Q: How can a nanobody grip a helical surface where greasy side chains lie among charged ones, covering the former without stranding the latter away from water? The target is an alphaproteobacterial aryl-sulfate sulfotransferase, possibly one domain of it.

Target sequence: MKSPVVKRSIVIAGHKTSVSLEDAFWKALKEIAAARHVTLSDLVSTIDSERRHGNLSSAIRLFVLEHYRTGGAPASSSSGPEATERSPQSALRAS

Starting nanobody: QVQLVETGGGLVQPGGSLRLSCTASGFSSNIGEMNWVRQAPGKGLEWLSGIYPEGYRSSYADSVKGRFTISRDNAKNTLYLQMNSLQPDDTAVYFCARNSVYSLRPAPENFAYWGQGTQVTVSS

Here is the predicted structure of the unmutated complex.
Amino acid sequence: MKSPVVKRSIVIAGHKTSVSLEDAFWKALKEIAAARHVTLSDLVSTIDSERRHGNLSSAIRLFVLEHYRTGGAPASSSSGPEATERSPQSALRAS
Amino acid sequence: QVQLVETGGGLVQPGGSLRLSCTASGFSSNIGEMNWVRQAPGKGLEWLSGIYPEGYRSSYADSVKGRFTISRDNAKNTLYLQMNSLQPDDTAVYFCARNSVYSLRPAPENFAYWGQGTQVTVSS
Repeated sequence: MKSPVVKRSIVIAGHKTSVSLEDAFWKALKEIAAARHVTLSDLVSTIDSERRHGNLSSAIRLFVLEHYRTGGAPASSSSGPEATERSPQSALRAS
Repeated sequence: QVQLVETGGGLVQPGGSLRLSCTASGFSSNIGEMNWVRQAPGKGLEWLSGIYPEGYRSSYADSVKGRFTISRDNAKNTLYLQMNSLQPDDTAVYFCARNSVYSLRPAPENFAYWGQGTQVTVSS
């Protein structure tokens, strides 16, 4: 099944800008914003301000990918003993 | 402008309790993972606790588990660290920090923003 890229308008830091995303990424972005209790505009603004490379649409796709790869959404993610592995020394590396 | 400001440090007797606050400005405190880190005199940084941006899930270093509790108040845009059963080796500068939204792991090189820190001294 093909997922066409759809151009959408959003306000970032007081400016209208366009993002071109497949519907799956757009829906995922909205779900993440809702789960964090932040506006879509605030989330996208933060993504934009912290991106190092690429355009905003690419930054959003990478953000969504990272979110689901690390399991940041569901309550079933590892919160017990595994959480102690988050020490700064054990997390040292640039992936 | 983006800032994190810690308050609530001070002098406390061994066995005592203290509550630290970290107020965010320029971003919502639940936009990304928030963390507490400390640095004891002459030592490196020690990650203590983190709170995930979704819900109230939290994680703790073994050194503080059971004694410290991380929490947040979204309405006040503020992160808290409740510290109980404090001992002299808890003496340190305590920092709050937020991960980059792209970060995989809570490490100093992955924190996008840091506060200036608040001193906690545990002494009889």

A: We can compare mutations against the reference, meaning the best design so far. All structures and outcomes here are predictions, with no affinity measurements behind them. Numbering is sequential along each chain, not an antibody scheme.

Q: Trial 1 is Y102F/L104Y/F111I, in CDR3. Y102 lies against target I47, E50, R51, A59 and F63 and hydrogen-bonds to I47's backbone. L104 touches target E66, and F111 has no steady partner.

A: Predicted affinity is higher, and this becomes the reference. In a shifted pose, F102 keeps the packing without the hydroxyl, while Y104 hydrogen-bonds to target R36, H67 and, through its backbone, R86. Those bonds may help, though no mutation is isolated.

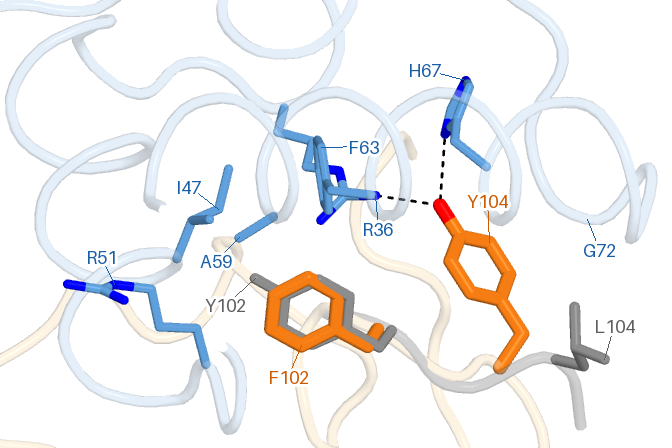
Y102F/L104Y near target R36, I47, F63 and H67, with old side chains gray, new ones orange and target residues blue. Each close-up shows one of several predicted models, with close polar atoms joined by dashes; the text follows the consensus of the predictions, so the two can differ.

Q: What about S29I/G32A, in CDR1? S29 has no steady contact, and G32 grazes target R36.

A: It outperforms in silico and is kept. Neither residue gains contacts, but binder V101 now packs against target E50, perhaps through a subtle change in loop shape.

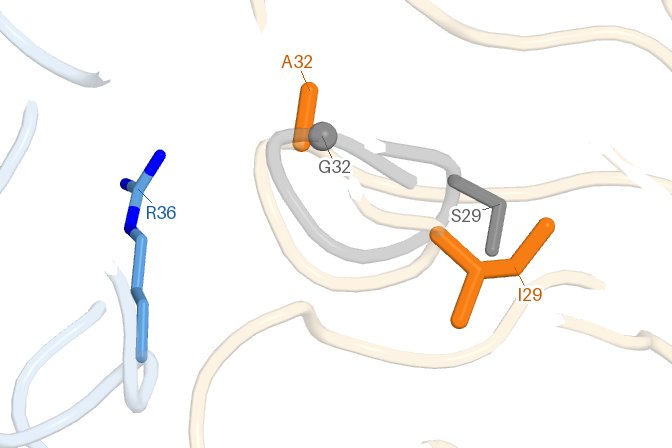
S29I/G32A beside target R36.

Q: And R98H/R105L? In CDR3, R98 forms a salt bridge with target E50, while R105 brushes target A91.

A: Predicted affinity is far lower. L105 packs against A91, but H98 offers E50 only a hydrogen bond, and binder E33 loses its bridge to target R86. Shorter, mostly neutral histidine probably replaces arginine poorly.

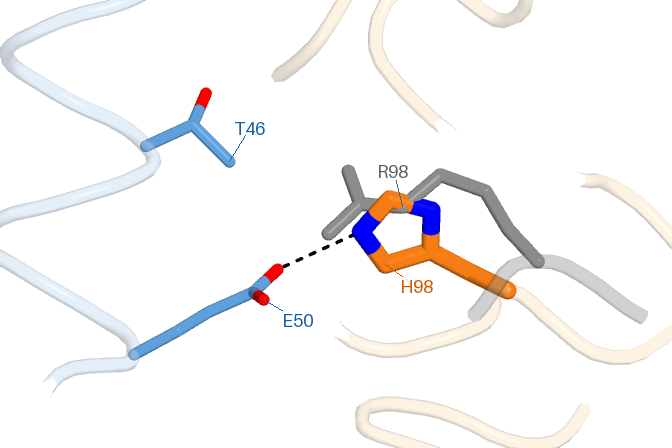
R98H near target T46 and E50.

Q: Trial 4 is A32G/R57N. A32 grazes target R36, and R57, in CDR2, skims target A75, A83 and S95.

A: It is predicted to impair binding. The pose moves, N57 has no steady partner, and binder V101 loses its packing on target E50. That contact thus tracks with alanine at 32, though either mutation could matter.

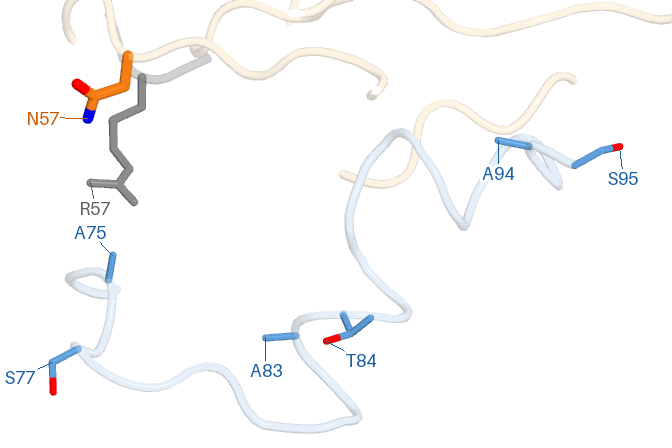
R57N near target A75, A83 and S95.

Q: How does E54D/S58A fare? In CDR2, E54 rests on target A35, salt-bridges R36 and hydrogen-bonds to H67. S58 brushes target T84.

A: It underperforms in silico. Neither new residue holds a contact in the altered pose. Aspartate keeps the charge but, one carbon shorter, may not reach.

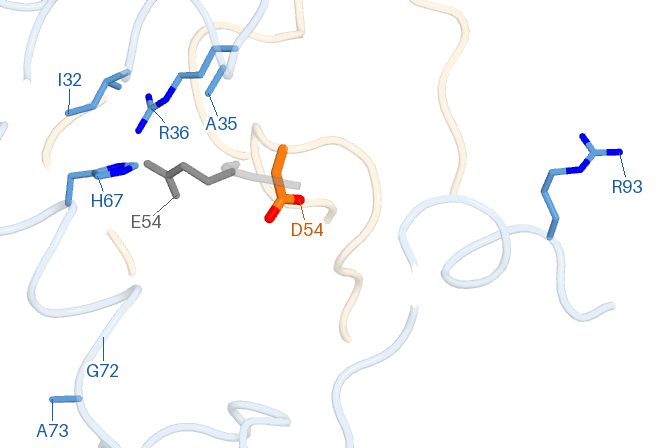
E54D near target A35, R36 and H67.

Q: Next is I31V/Y56D. I31, in CDR1, nestles against target V38, L43 and T46. Y56, in CDR2, has no steady partner.

A: This is less likely to bind, by the model. V31 keeps a backbone bond to target R36 but loses V38. Reduced hydrophobic cover or the added negative charge could be responsible.

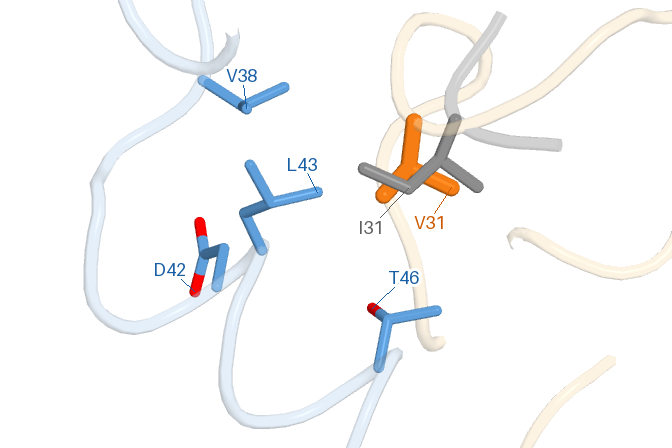
I31V beside target V38, L43 and T46.

Q: What of S28V/Y52L? S28, in CDR1, grazes target V38, and Y52, in CDR2, leans on target T84 and R86.

A: Predicted affinity is about the same, so the reference stays. V28 packs against V38 while L52 loses contact, possibly an even trade.

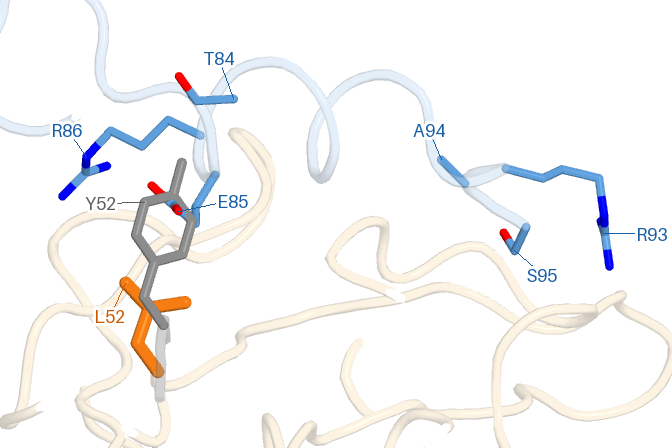
Y52L near target T84 and R86.

Q: Trial 8 is Y56N/S58A, where the only existing contact is S58's light touch on target T84.

A: It performs comparably in silico and is not kept. Neither new residue engages the target. This tolerance points to E54D as the likelier cost in trial 5.

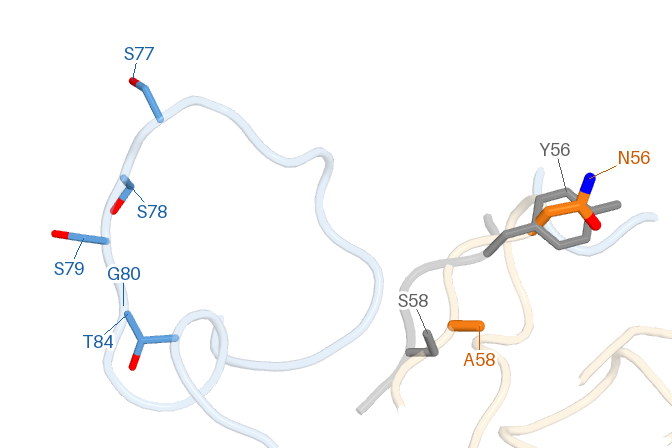
Y56N/S58A near target G80 and T84.

Q: And N30D/R57Y? N30, in CDR1, hydrogen-bonds to the backbone of target R36, while R57 makes only glancing contacts.

A: It is far less likely to bind, by the model. Y57 settles against target A73, P74 and S76, but D30 loses the backbone bond, plausibly because aspartate cannot donate one. Binder E33 also loses its bridge to target R86, and binder Y104 its bond to R36.

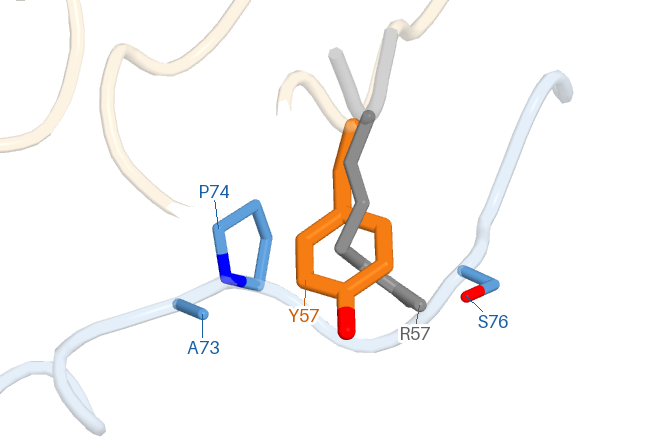
R57Y near target A73, P74 and S76, with the old binder laid onto the new pose.

Q: What happens with N30G/I31V/V101I? N30 and I31 hold target R36, and V101, in CDR3, sits against target T46, I47, E50 and F63.

A: Predicted affinity is lower. I101 keeps valine's contacts, but G30 loses its hydrogen bond and V31 loses target V38 and L43, so CDR1 is the likelier cause.

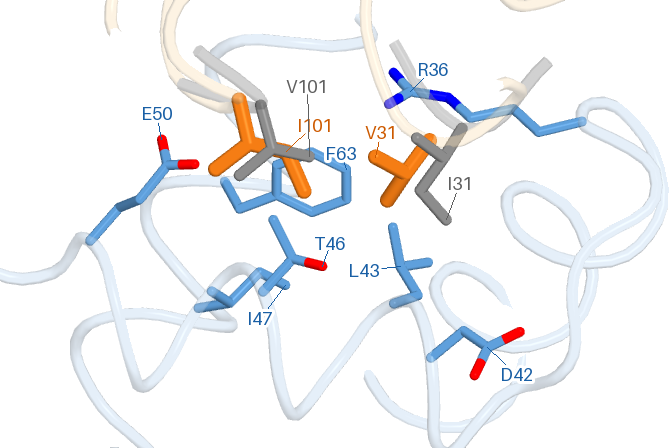
I31V/V101I among target L43, T46, I47 and F63.

Q: Trial 11 is E33P/E54D. E33, in CDR1, salt-bridges target R86, as E54 does target R36.

A: It is predicted to improve binding and becomes the reference. The pose shifts and both bridges vanish, so contacts don't explain the result. Since E54D accompanies a decline in trial 5, proline may be helping, perhaps by restricting the backbone.

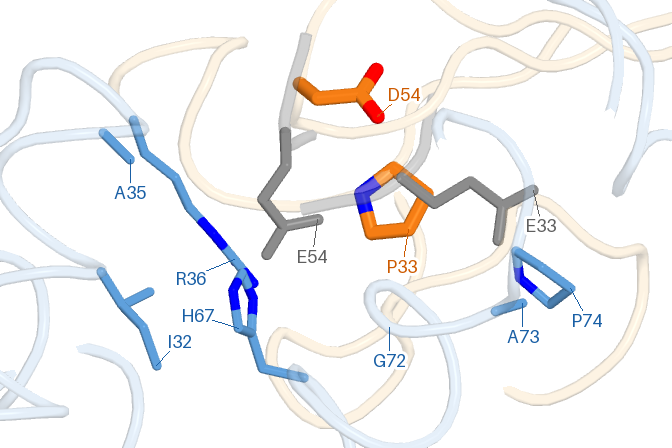
E33P/E54D near target A35, R36 and H67.

Q: How about R57G/S59N, in CDR2? R57 now skims target G71 and T84, and S59 skims target E85 and P88.

A: It underperforms badly in silico. Both lose contact, and binder Y104 slips off target G71 while regaining its H67 bond. These small changes hardly account for the drop, though glycine may loosen the loop.

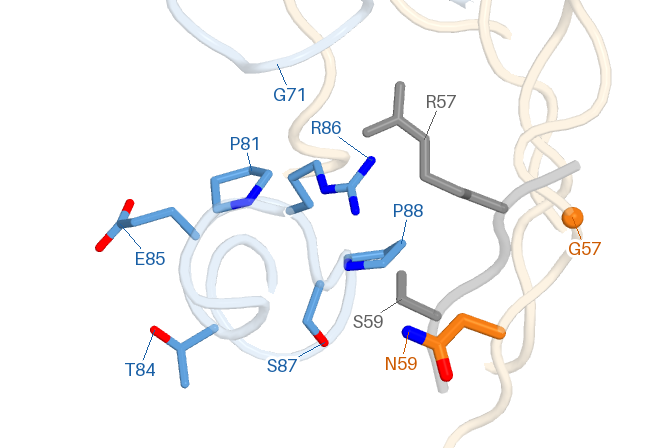
R57G/S59N near target G71, T84, E85 and P88.

Q: And R98T/F102L/R105G? R98 pairs with target E50, F102 covers the patch around target I47 and F63, and R105 brushes target P88.

A: It is predicted to impair binding severely. The salt bridge goes, L102 loses target I47 and A59, and G105 has no partner. Losing both charge pairing and aromatic bulk is a plausible cause.

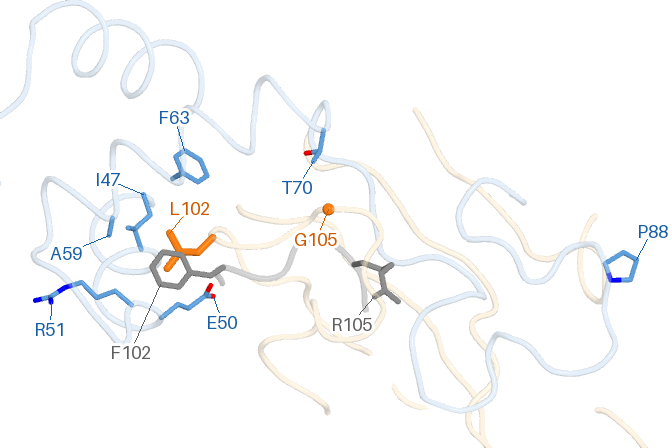
F102L/R105G with target I47, A59, F63 and P88.

Q: Trial 14 is N30Q/R57H/P108L. N30 bonds to target R36's backbone, R57 skims target G71 and T84, and P108, in CDR3, rests on target P88.

A: Predicted binding is essentially unchanged, and the reference stands. H57 and L108 lose contact, but Q30's amide preserves the bond, and binder Y113 gains one to target E50, possibly compensating.

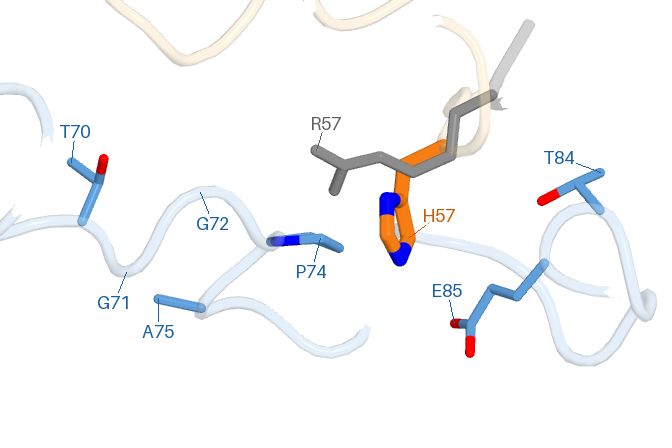
R57H near target G71 and T84.

Q: What about S28Y/R98F/E109R? S28 grazes target V38, R98 bridges to target E50, and E109, in CDR3, has no steady partner.

A: Predicted affinity is far lower. No reliable pose emerges, so the contacts are unknown, but phenylalanine cannot supply a salt bridge.

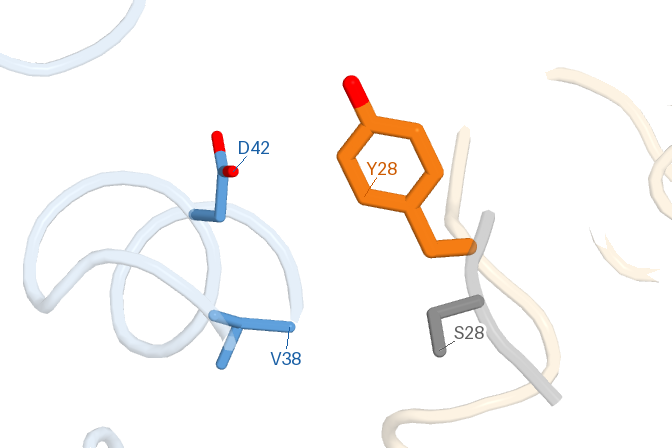
S28Y with target V38 and D42.

Q: And V101N/R105D? V101 lies on target T46, I47, E50 and F63, while R105 brushes target P88.

A: This is much less likely to bind, by the model. N101 hydrogen-bonds to target R36 and E50, and D105 to target S90, but N101 packs only against F63. New polar bonds apparently fail to repay lost hydrophobic contact, and the charge reversal may also hurt.

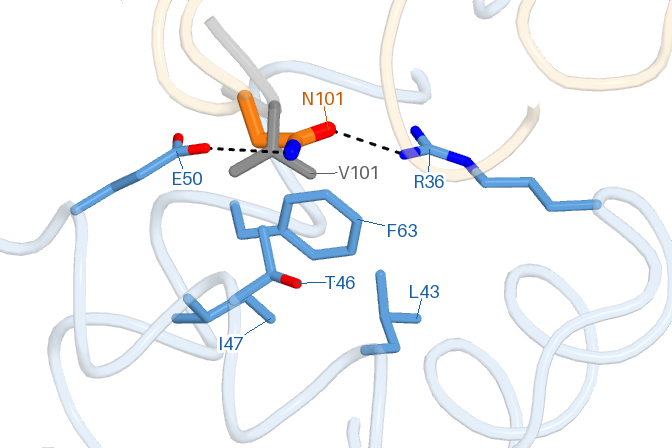
V101N among target R36, I47, E50 and F63.

Q: Trial 17 is D54E/P108L. D54 has no steady contact, and P108 rests on target P88.

A: It outperforms in silico and is carried forward. E54 regains target A35 and the R36 bridge, L108 leaves P88, and binder N30 and Y113 gain bonds to target H37 and E50, respectively. Glutamate's reach is the likelier benefit, since trial 14 includes P108L without a gain.

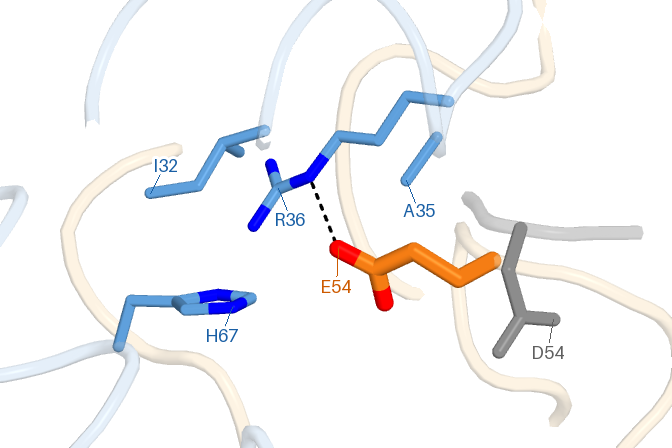
D54E beside target A35 and R36.

Q: What does Y56N/S58A do on this reference? Y56 now lies against target E85 and R86, and S58 grazes target T84.

A: Predicted affinity is again about level, so the reference stays. N56 and A58 only brush target E82 and E85, suggesting that the tyrosine's packing is dispensable.

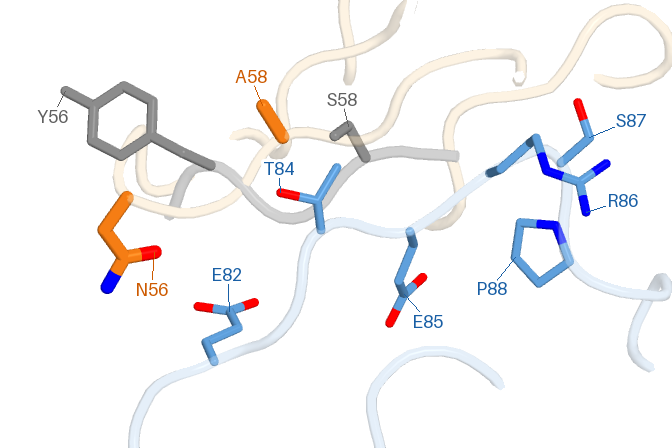
Y56N/S58A near target E82, E85 and R86.

Q: Which design ranks highest overall?

A: The one from trial 17, with predicted affinity far above the start. It carries S29I/G32A/E33P/Y102F/L104Y/P108L/F111I.

Its sequence: QVQLVETGGGLVQPGGSLRLSCTASGFSINIAPMNWVRQAPGKGLEWLSGIYPEGYRSSYADSVKGRFTISRDNAKNTLYLQMNSLQPDDTAVYFCARNSVFSYRPALENIAYWGQGTQVTVSS

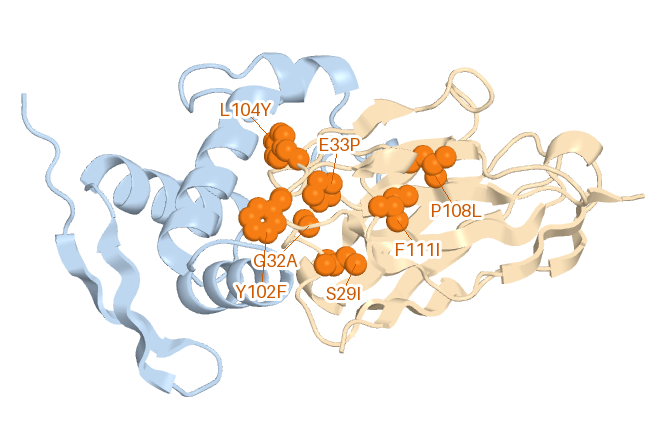
The whole final complex, with the target pale blue, the binder pale orange and side chains that differ from the start as orange spheres.

Q: So what does this target want from a binder?

A: The predictions favor hydrophobic cover with well-placed charges beside it. Binder I31 covers target V38, L43 and T46, while binder V101 and aromatic F102 cover the patch around target I47 and F63. Binder Y104 rests against target H67 and G71. Long, charged side chains suit binder positions 98 and 54: arginine for target E50 and glutamate for target R36. An amide at binder position 30 bonds to the target's backbone, and binder A32 and P33 may help indirectly.

Although the mutations come in groups, the predictions argue against replacing R98, shrinking I31 or F102, making position 101 polar, or putting glycine at 57. Binder positions 56 and 58 appear more forgiving.